# Designing a minibinder for a Roseateles substrate-binding protein

The target is a substrate-binding periplasmic protein from unclassified Roseateles.

Target sequence: MLVAPVVALQMALAPAAPLTVLKLCVSGQPTTPEGIGVFHQRVLAAARPLDLDIEHYAAPRARCLQDTRTGKADALIGVFSPDRQTWLAYPTRNGQLSPDLAVGNIQIRIYRRVGTKVDWDGRNLTGLDGQPLGLKFGSSYGTGLAGLGVPLDERAMTNEQLVAKLIRGRVGAVLLTDEAIQLVSALPSGQIESLPRPYGTMQLYLAVNRDFERTHSDLVQALWASLAEKPERSRR

Starting binder: MTKKEKLEEKMLEFFKNKDITAETLQEFVDIYINKKTDLKVKVTEEDGSFIVEAKGEVDDFYFASDALEHLLSLV

Predicted starting complex, target first:
Amino acid sequence: MLVAPVVALQMALAPAAPLTVLKLCVSGQPTTPEGIGVFHQRVLAAARPLDLDIEHYAAPRARCLQDTRTGKADALIGVFSPDRQTWLAYPTRNGQLSPDLAVGNIQIRIYRRVGTKVDWDGRNLTGLDGQPLGLKFGSSYGTGLAGLGVPLDERAMTNEQLVAKLIRGRVGAVLLTDEAIQLVSALPSGQIESLPRPYGTMQLYLAVNRDFERTHSDLVQALWASLAEKPERSRR
Amino acid sequence: MTKKEKLEEKMLEFFKNKDITAETLQEFVDIYINKKTDLKVKVTEEDGSFIVEAKGEVDDFYFASDALEHLLSLV
């Protein structure tokens, strides 16, 4: 009976299903491969064990929002906005957003010179000993800076200028984001340190076009779960 | 002394008593950059981010201070 060989041959020759493609629009500096930031690289890594290809392109944030709204892109990395929930799906746990489900965050940190007693407990900044808190001109990292009751030095125009003021003792502490400090070249080892509690935190999520999420729900849920399992590596 | 240092001084004076918005950034850029160069810088705001277009490239920033530093880097 030749029926069994024909069935076995058909099963052995079945084509592999094509991978689903998720088009990720990244906002930022797209002109080099290094223009893909840490958060975007986390998405690429999280997708590798899945039956999911990520195709990414760079565009301004406004274009990424428009492209994802219309379905030209399938996802972007951004903050949560209630107004966008009609066309973007965000990861939830028990029906709620959680920082554990973010791709990452932008933390605004307080830096001091090593050996000083500057302290931040989430409400009060102490130990400046009459020196000001430094920040770049135009920094609005939320409300309450004037309410701290400390003098402010807001004259620095670049991250390098701000860090130099801290090192030289012109300010007692500075506010910098994690991204900003990484862009300061030739940062002297061991001269400055961040305080453990951030001044503020901005969560960034992988937000997916709602129609794409509905159509590929299992893969999108798996991708969000994969992102949530990444260990923090920058903590000491 | 330098063009960048002069622009820094103009930024400090211009925004001394003004909110930093896409509208006031565009006004600053028009006066101190676009009238004096061929860069044709545009600044817009989308959902709390500043979007700066110059030299055929578009960049976005969550914080006004980073947009200001970027504008300095153009000159």

Nothing here has been tested at the bench: all structures and binding outcomes are computed predictions.

## 1. What does I51S do?

Ile51, on the binder's second strand, rests against the target's Ala62. With serine there, the candidate is predicted to bind better and becomes the working design. Ser51 only grazes target Pro60 and Arg61. Elsewhere, binder Asp66 gains a hydrogen bond to Thr177, while binder Ser65 loses a backbone bond to Gly138. A smaller side chain may let the binder settle differently.

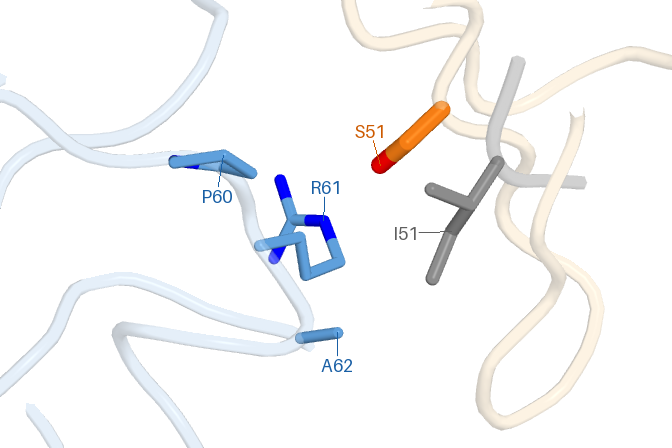
I51S, with the old side chain in gray, the new in orange, and target Pro60, Arg61 and Ala62 in blue. Only one of the repeated predictions is pictured each time, with dashes for its possible hydrogen bonds; only those that persist from model to model count as bonds in the text.

## 2. How does E69Q fare?

Glu69, on the binder's third helix, forms a salt bridge with target Lys136, touches Thr158 and hydrogen-bonds to the Asn159 backbone. The modelled interface deteriorates with this swap. Glutamine keeps all three partners, but its link to Lys136 becomes a neutral hydrogen bond, suggesting that the charge itself matters.

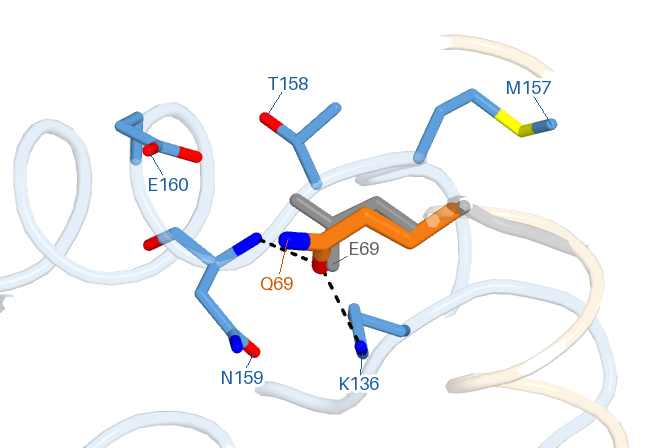
E69Q beside target Lys136, Thr158 and Asn159.

## 3. What happens with E46Q+S65K?

Glu46, on the binder's first strand, touches target Leu65. Binder Ser65, on the third helix, lies against Lys136 and Gly138 and hydrogen-bonds to Tyr141. The candidate ranks far lower, and the model cannot place it reliably. A long, positive side chain beside Lys136 could crowd and repel, though neither swap is tested alone.

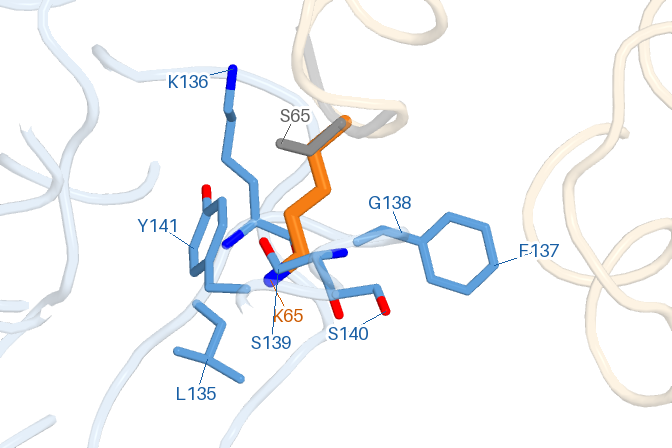
S65K laid onto the earlier pose, near target Lys136, Gly138 and Tyr141.

## 4. What about D60L+S65L?

Asp60, on the binder's third strand, hydrogen-bonds to the backbone of target Gly28 and Arg61, while Ser65 sits against Lys136, Gly138 and Tyr141. This pair is predicted to bind much worse, with no dependable binding geometry. Leucine cannot make either side chain's hydrogen bonds and may be too bulky at one site or both.

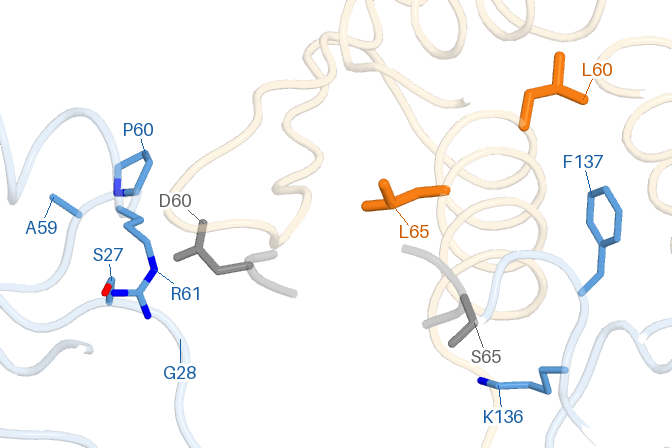
D60L+S65L laid onto the earlier pose, near target Gly28, Arg61 and Lys136.

## 5. What follows from E69K?

This swap reverses the charge of binder Glu69, the partner of target Lys136. It is predicted to destabilize the complex severely, leaving the binder's position uncertain. Repulsion between the two lysines probably replaces the salt bridge.

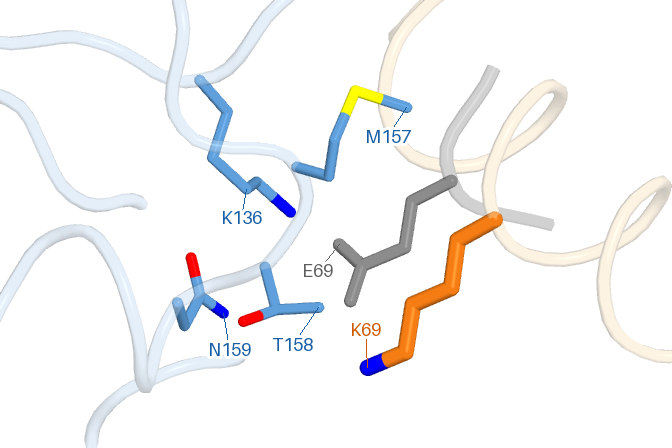
E69K near target Lys136, Thr158 and Asn159.

## 6. Does A64L make a difference?

Ala64, on the binder's third helix, just brushes target Gly138. The candidate ranks about level with the working design and is not kept. Leucine packs against Gly138, and binder Met11 and Ile20 gain contact with Phe137, yet the extra packing brings no evident benefit.

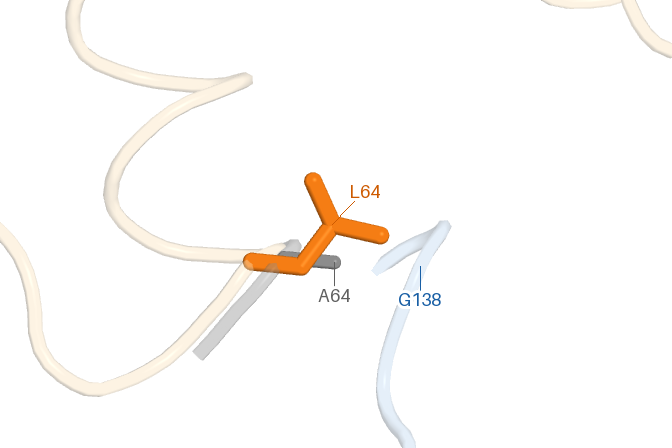
A64L beside target Gly138.

## 7. How does L12R+D59A compare?

Leu12, on the binder's first helix, packs against target Phe137 and Met157. Asp59, on its third strand, has no lasting target contact. The candidate outperforms the working design in silico and replaces it.

Arg12 keeps both packing partners and adds a hydrogen bond to the backbone of target Arg155, despite their like charges. Binder Ala59 makes no steady contact either, and Asp66 loses its bond to Thr177 along with its proximity to the similarly charged Glu179. Arginine's long stem and polar tip seem to suit this site, but either swap could be responsible.

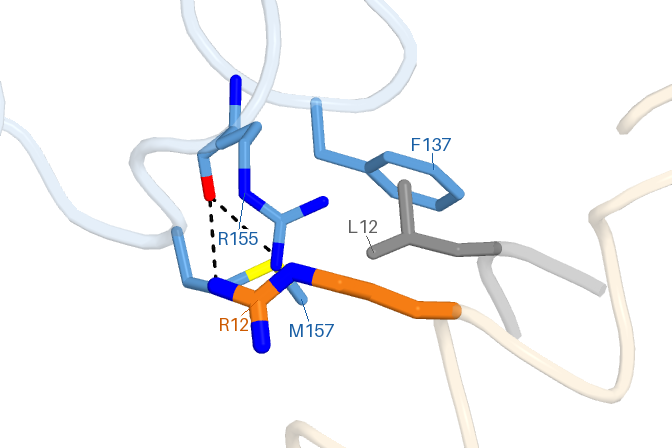
L12R with target Phe137, Arg155 and Met157.

## 8. Where does F61N+D66Q lead?

Phe61, on the binder's third strand, skims target Gln29, and Asp66, on its third helix, forms a salt bridge with Lys136. The candidate underperforms badly in silico, and no trustworthy arrangement emerges. Losing the salt bridge is a plausible cause, although removing the aromatic ring might also disturb the binder's fold.

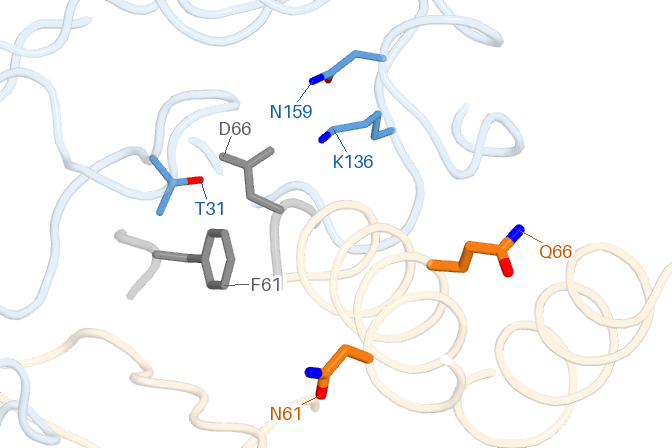
F61N+D66Q laid onto the earlier pose, near target Thr31, Lys136 and Asn159.

## 9. What is the effect of S65D?

Binder Ser65 now touches target Lys136 and Gly138. Predicted binding is essentially unchanged, so serine stays. Aspartate keeps both contacts and adds Ser139, but forms no salt bridge with Lys136. It may simply be compact enough to fit.

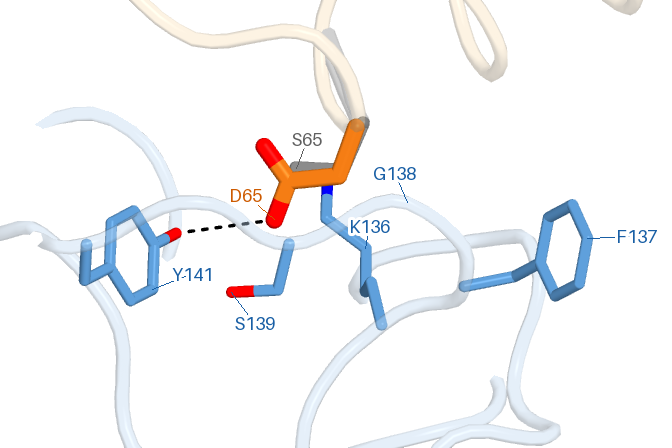
S65D against target Lys136, Gly138 and Ser139.

## 10. What comes of S51I+S65H?

Binder Ser51 by now packs on target Pro60 and hydrogen-bonds to the Arg61 backbone, while Ser65 meets Lys136 and Gly138. The modelled interface deteriorates sharply. Ile51 returns to target Ala62 without that bond, and binder Glu46 loses a salt bridge to Arg84. His65 adds contacts with Ser139 and Tyr141, including a hydrogen bond to the latter. Undoing I51S probably accounts for some of the loss, and histidine's bulk may add to it.

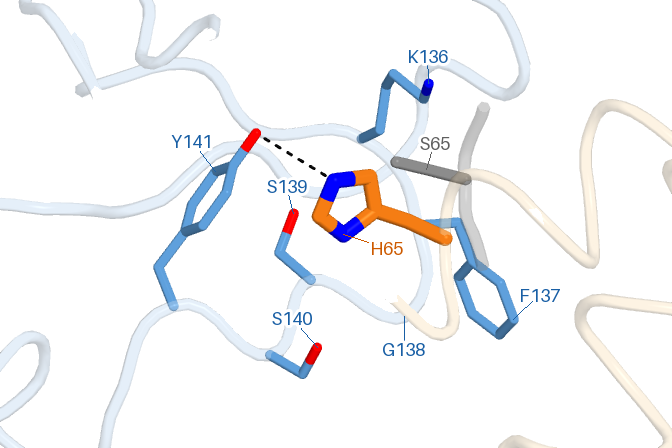
S65H beside target Lys136, Gly138, Ser139 and Tyr141.

## 11. Does E53I matter?

Glu53, on the binder's second strand, makes only glancing contact with target Pro60. The ranking holds about steady, and the swap is set aside. Isoleucine finds no consistent partner, as might be expected at the interface's rim.

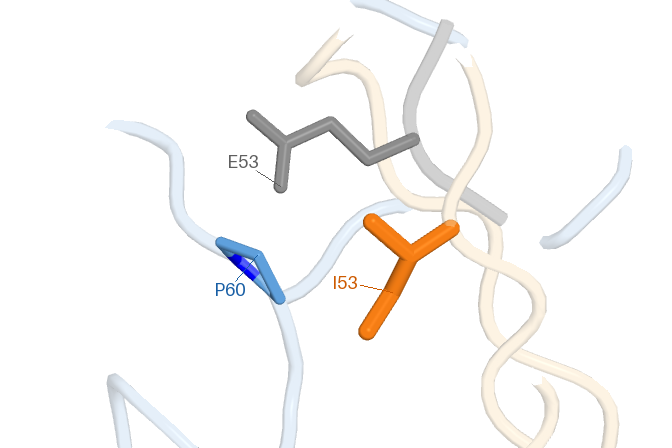
E53I near target Pro60.

## 12. How about E46I?

Binder Glu46 touches target Leu65 and forms a salt bridge with Arg84. This candidate performs much like the working design in silico and is not adopted. Isoleucine gives up the salt bridge but packs against both Ala62 and Leu65, so hydrophobic contact may offset the lost charge pair.

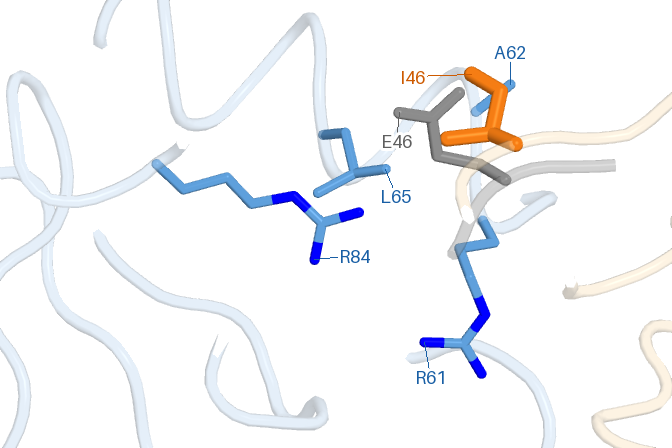
E46I among target Arg61, Ala62, Leu65 and Arg84.

## 13. What does E8R+E69S bring?

Glu8, on the binder's first helix, rests on target Met157 and hydrogen-bonds to Gln161. Glu69 engages Lys136, Thr158 and both the backbone and side chain of Asn159. Predicted binding is far worse, and the model finds no convincing placement. Serine is uncharged and probably too short to maintain Glu69's network. The share due to Arg8 is unknown.

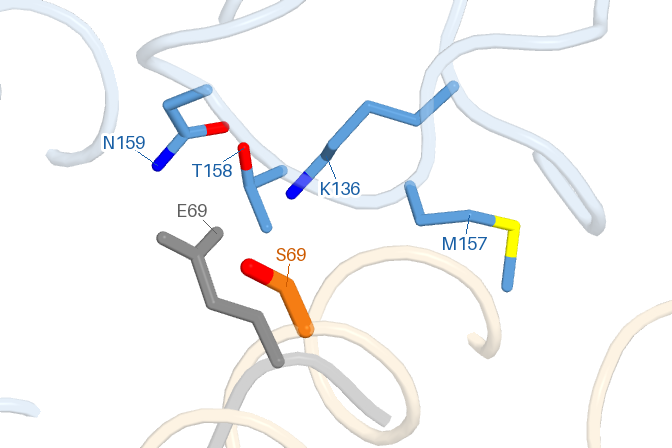
E69S near target Lys136, Thr158 and Asn159.

## 14. How does F63M+E69Q turn out?

Phe63, in a binder loop, nestles among target Ile106, Ile108, Tyr141, Thr177 and Met202, while Glu69 pairs with Lys136. Together the swaps are predicted to destabilize the complex greatly. Met63 retains only Ile108, and Gln69 again trades the salt bridge for a hydrogen bond. E69Q alone cost less on an earlier working design, which suggests that losing the ring's packing adds to the damage.

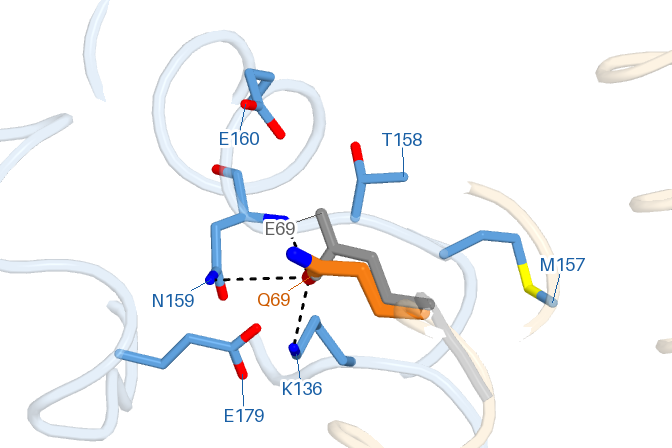
E69Q with target Lys136, Thr158 and Asn159.

## 15. What does E69K do alongside Arg12 and Ala59?

In this working design, binder Glu69 still bridges to target Lys136 and hydrogen-bonds to Asn159. Once more the lysine candidate ranks far lower, with no reliable fit to the target. The intervening swaps apparently do not make up for the charge reversal.

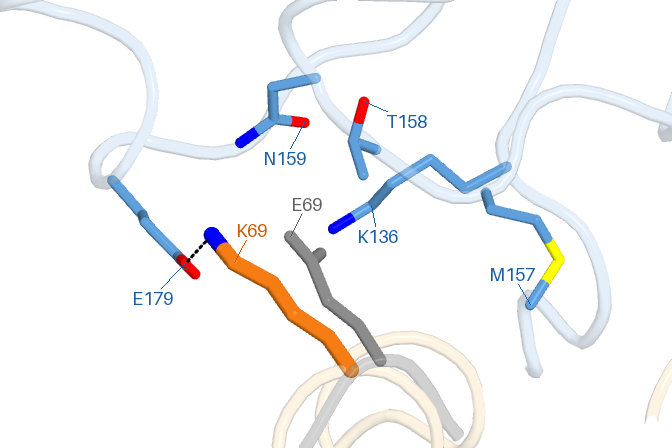
E69K near target Lys136, Asn159 and Glu179.

## 16. What changes with D60G?

Binder Asp60 now touches target Ser27 and hydrogen-bonds to the Gly28 backbone. The modelled interface improves, and this candidate becomes the working design. Gly60 lightly contacts the target loop from Ser27 to Pro30, while binder Glu46 gains packing on Ala62 and Glu53 on Pro60. Removing the side chain may let the binder's sheet sit closer, outweighing the lost hydrogen bond.

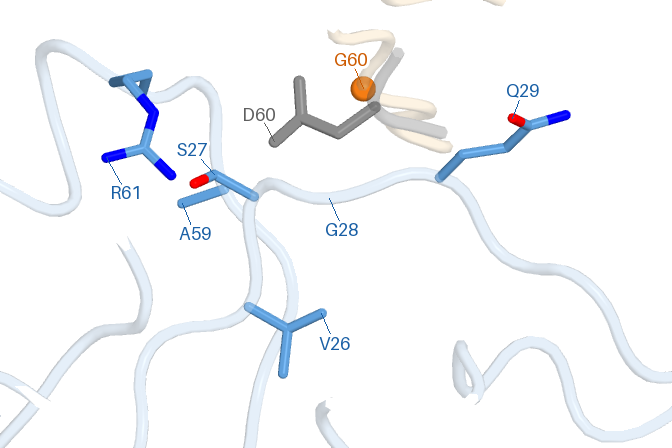
D60G beside target Ser27, Gly28 and Gln29.

## Which design ranks highest, and what does this target want?

The best design carries L12R+I51S+D59A+D60G. It is predicted to bind far better than the starting binder, with a confidently modelled interface.

Final binder: MTKKEKLEEKMREFFKNKDITAETLQEFVDIYINKKTDLKVKVTEEDGSFSVEAKGEVAGFYFASDALEHLLSLV

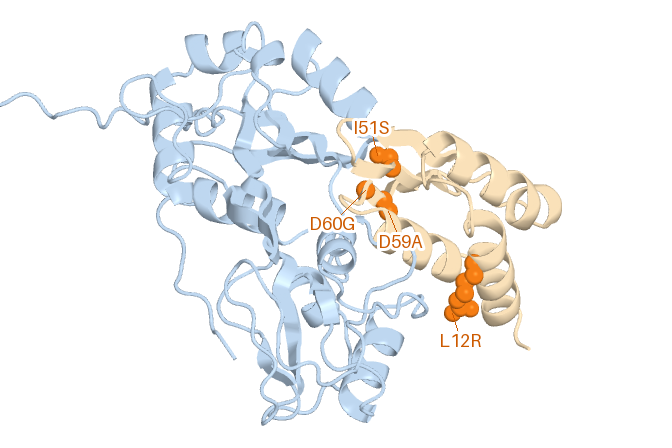
The final complex, with the target in pale blue, the binder in pale orange and side chains changed from the start as orange spheres.

The predictions favor negative charge facing the target's Lys136. The clearest case is glutamate at binder position 69, with Asp66 a likely second anchor. They also favor keeping the aromatic Phe63 in its largely hydrophobic pocket, although it is changed only as part of a pair. Next to it, binder Tyr62 packs on Ile106, Met202 and Leu204, while Met11, Arg12, Phe15, Leu68 and Leu72 cover the target's Phe137 and Met157. Of these, only position 12 is varied, and arginine there is favored together with Ala59.

Small residues suit the binder's sheet, with serine at 51 and glycine at 60. Position 65 accepts serine or aspartate, whereas every larger residue tried there, always with a second swap, ranks far lower. Positions 46, 53 and 64 tolerate the hydrophobic swaps tried, without predicted gain. Above all, the predictions argue against neutralizing or reversing the charge at position 69.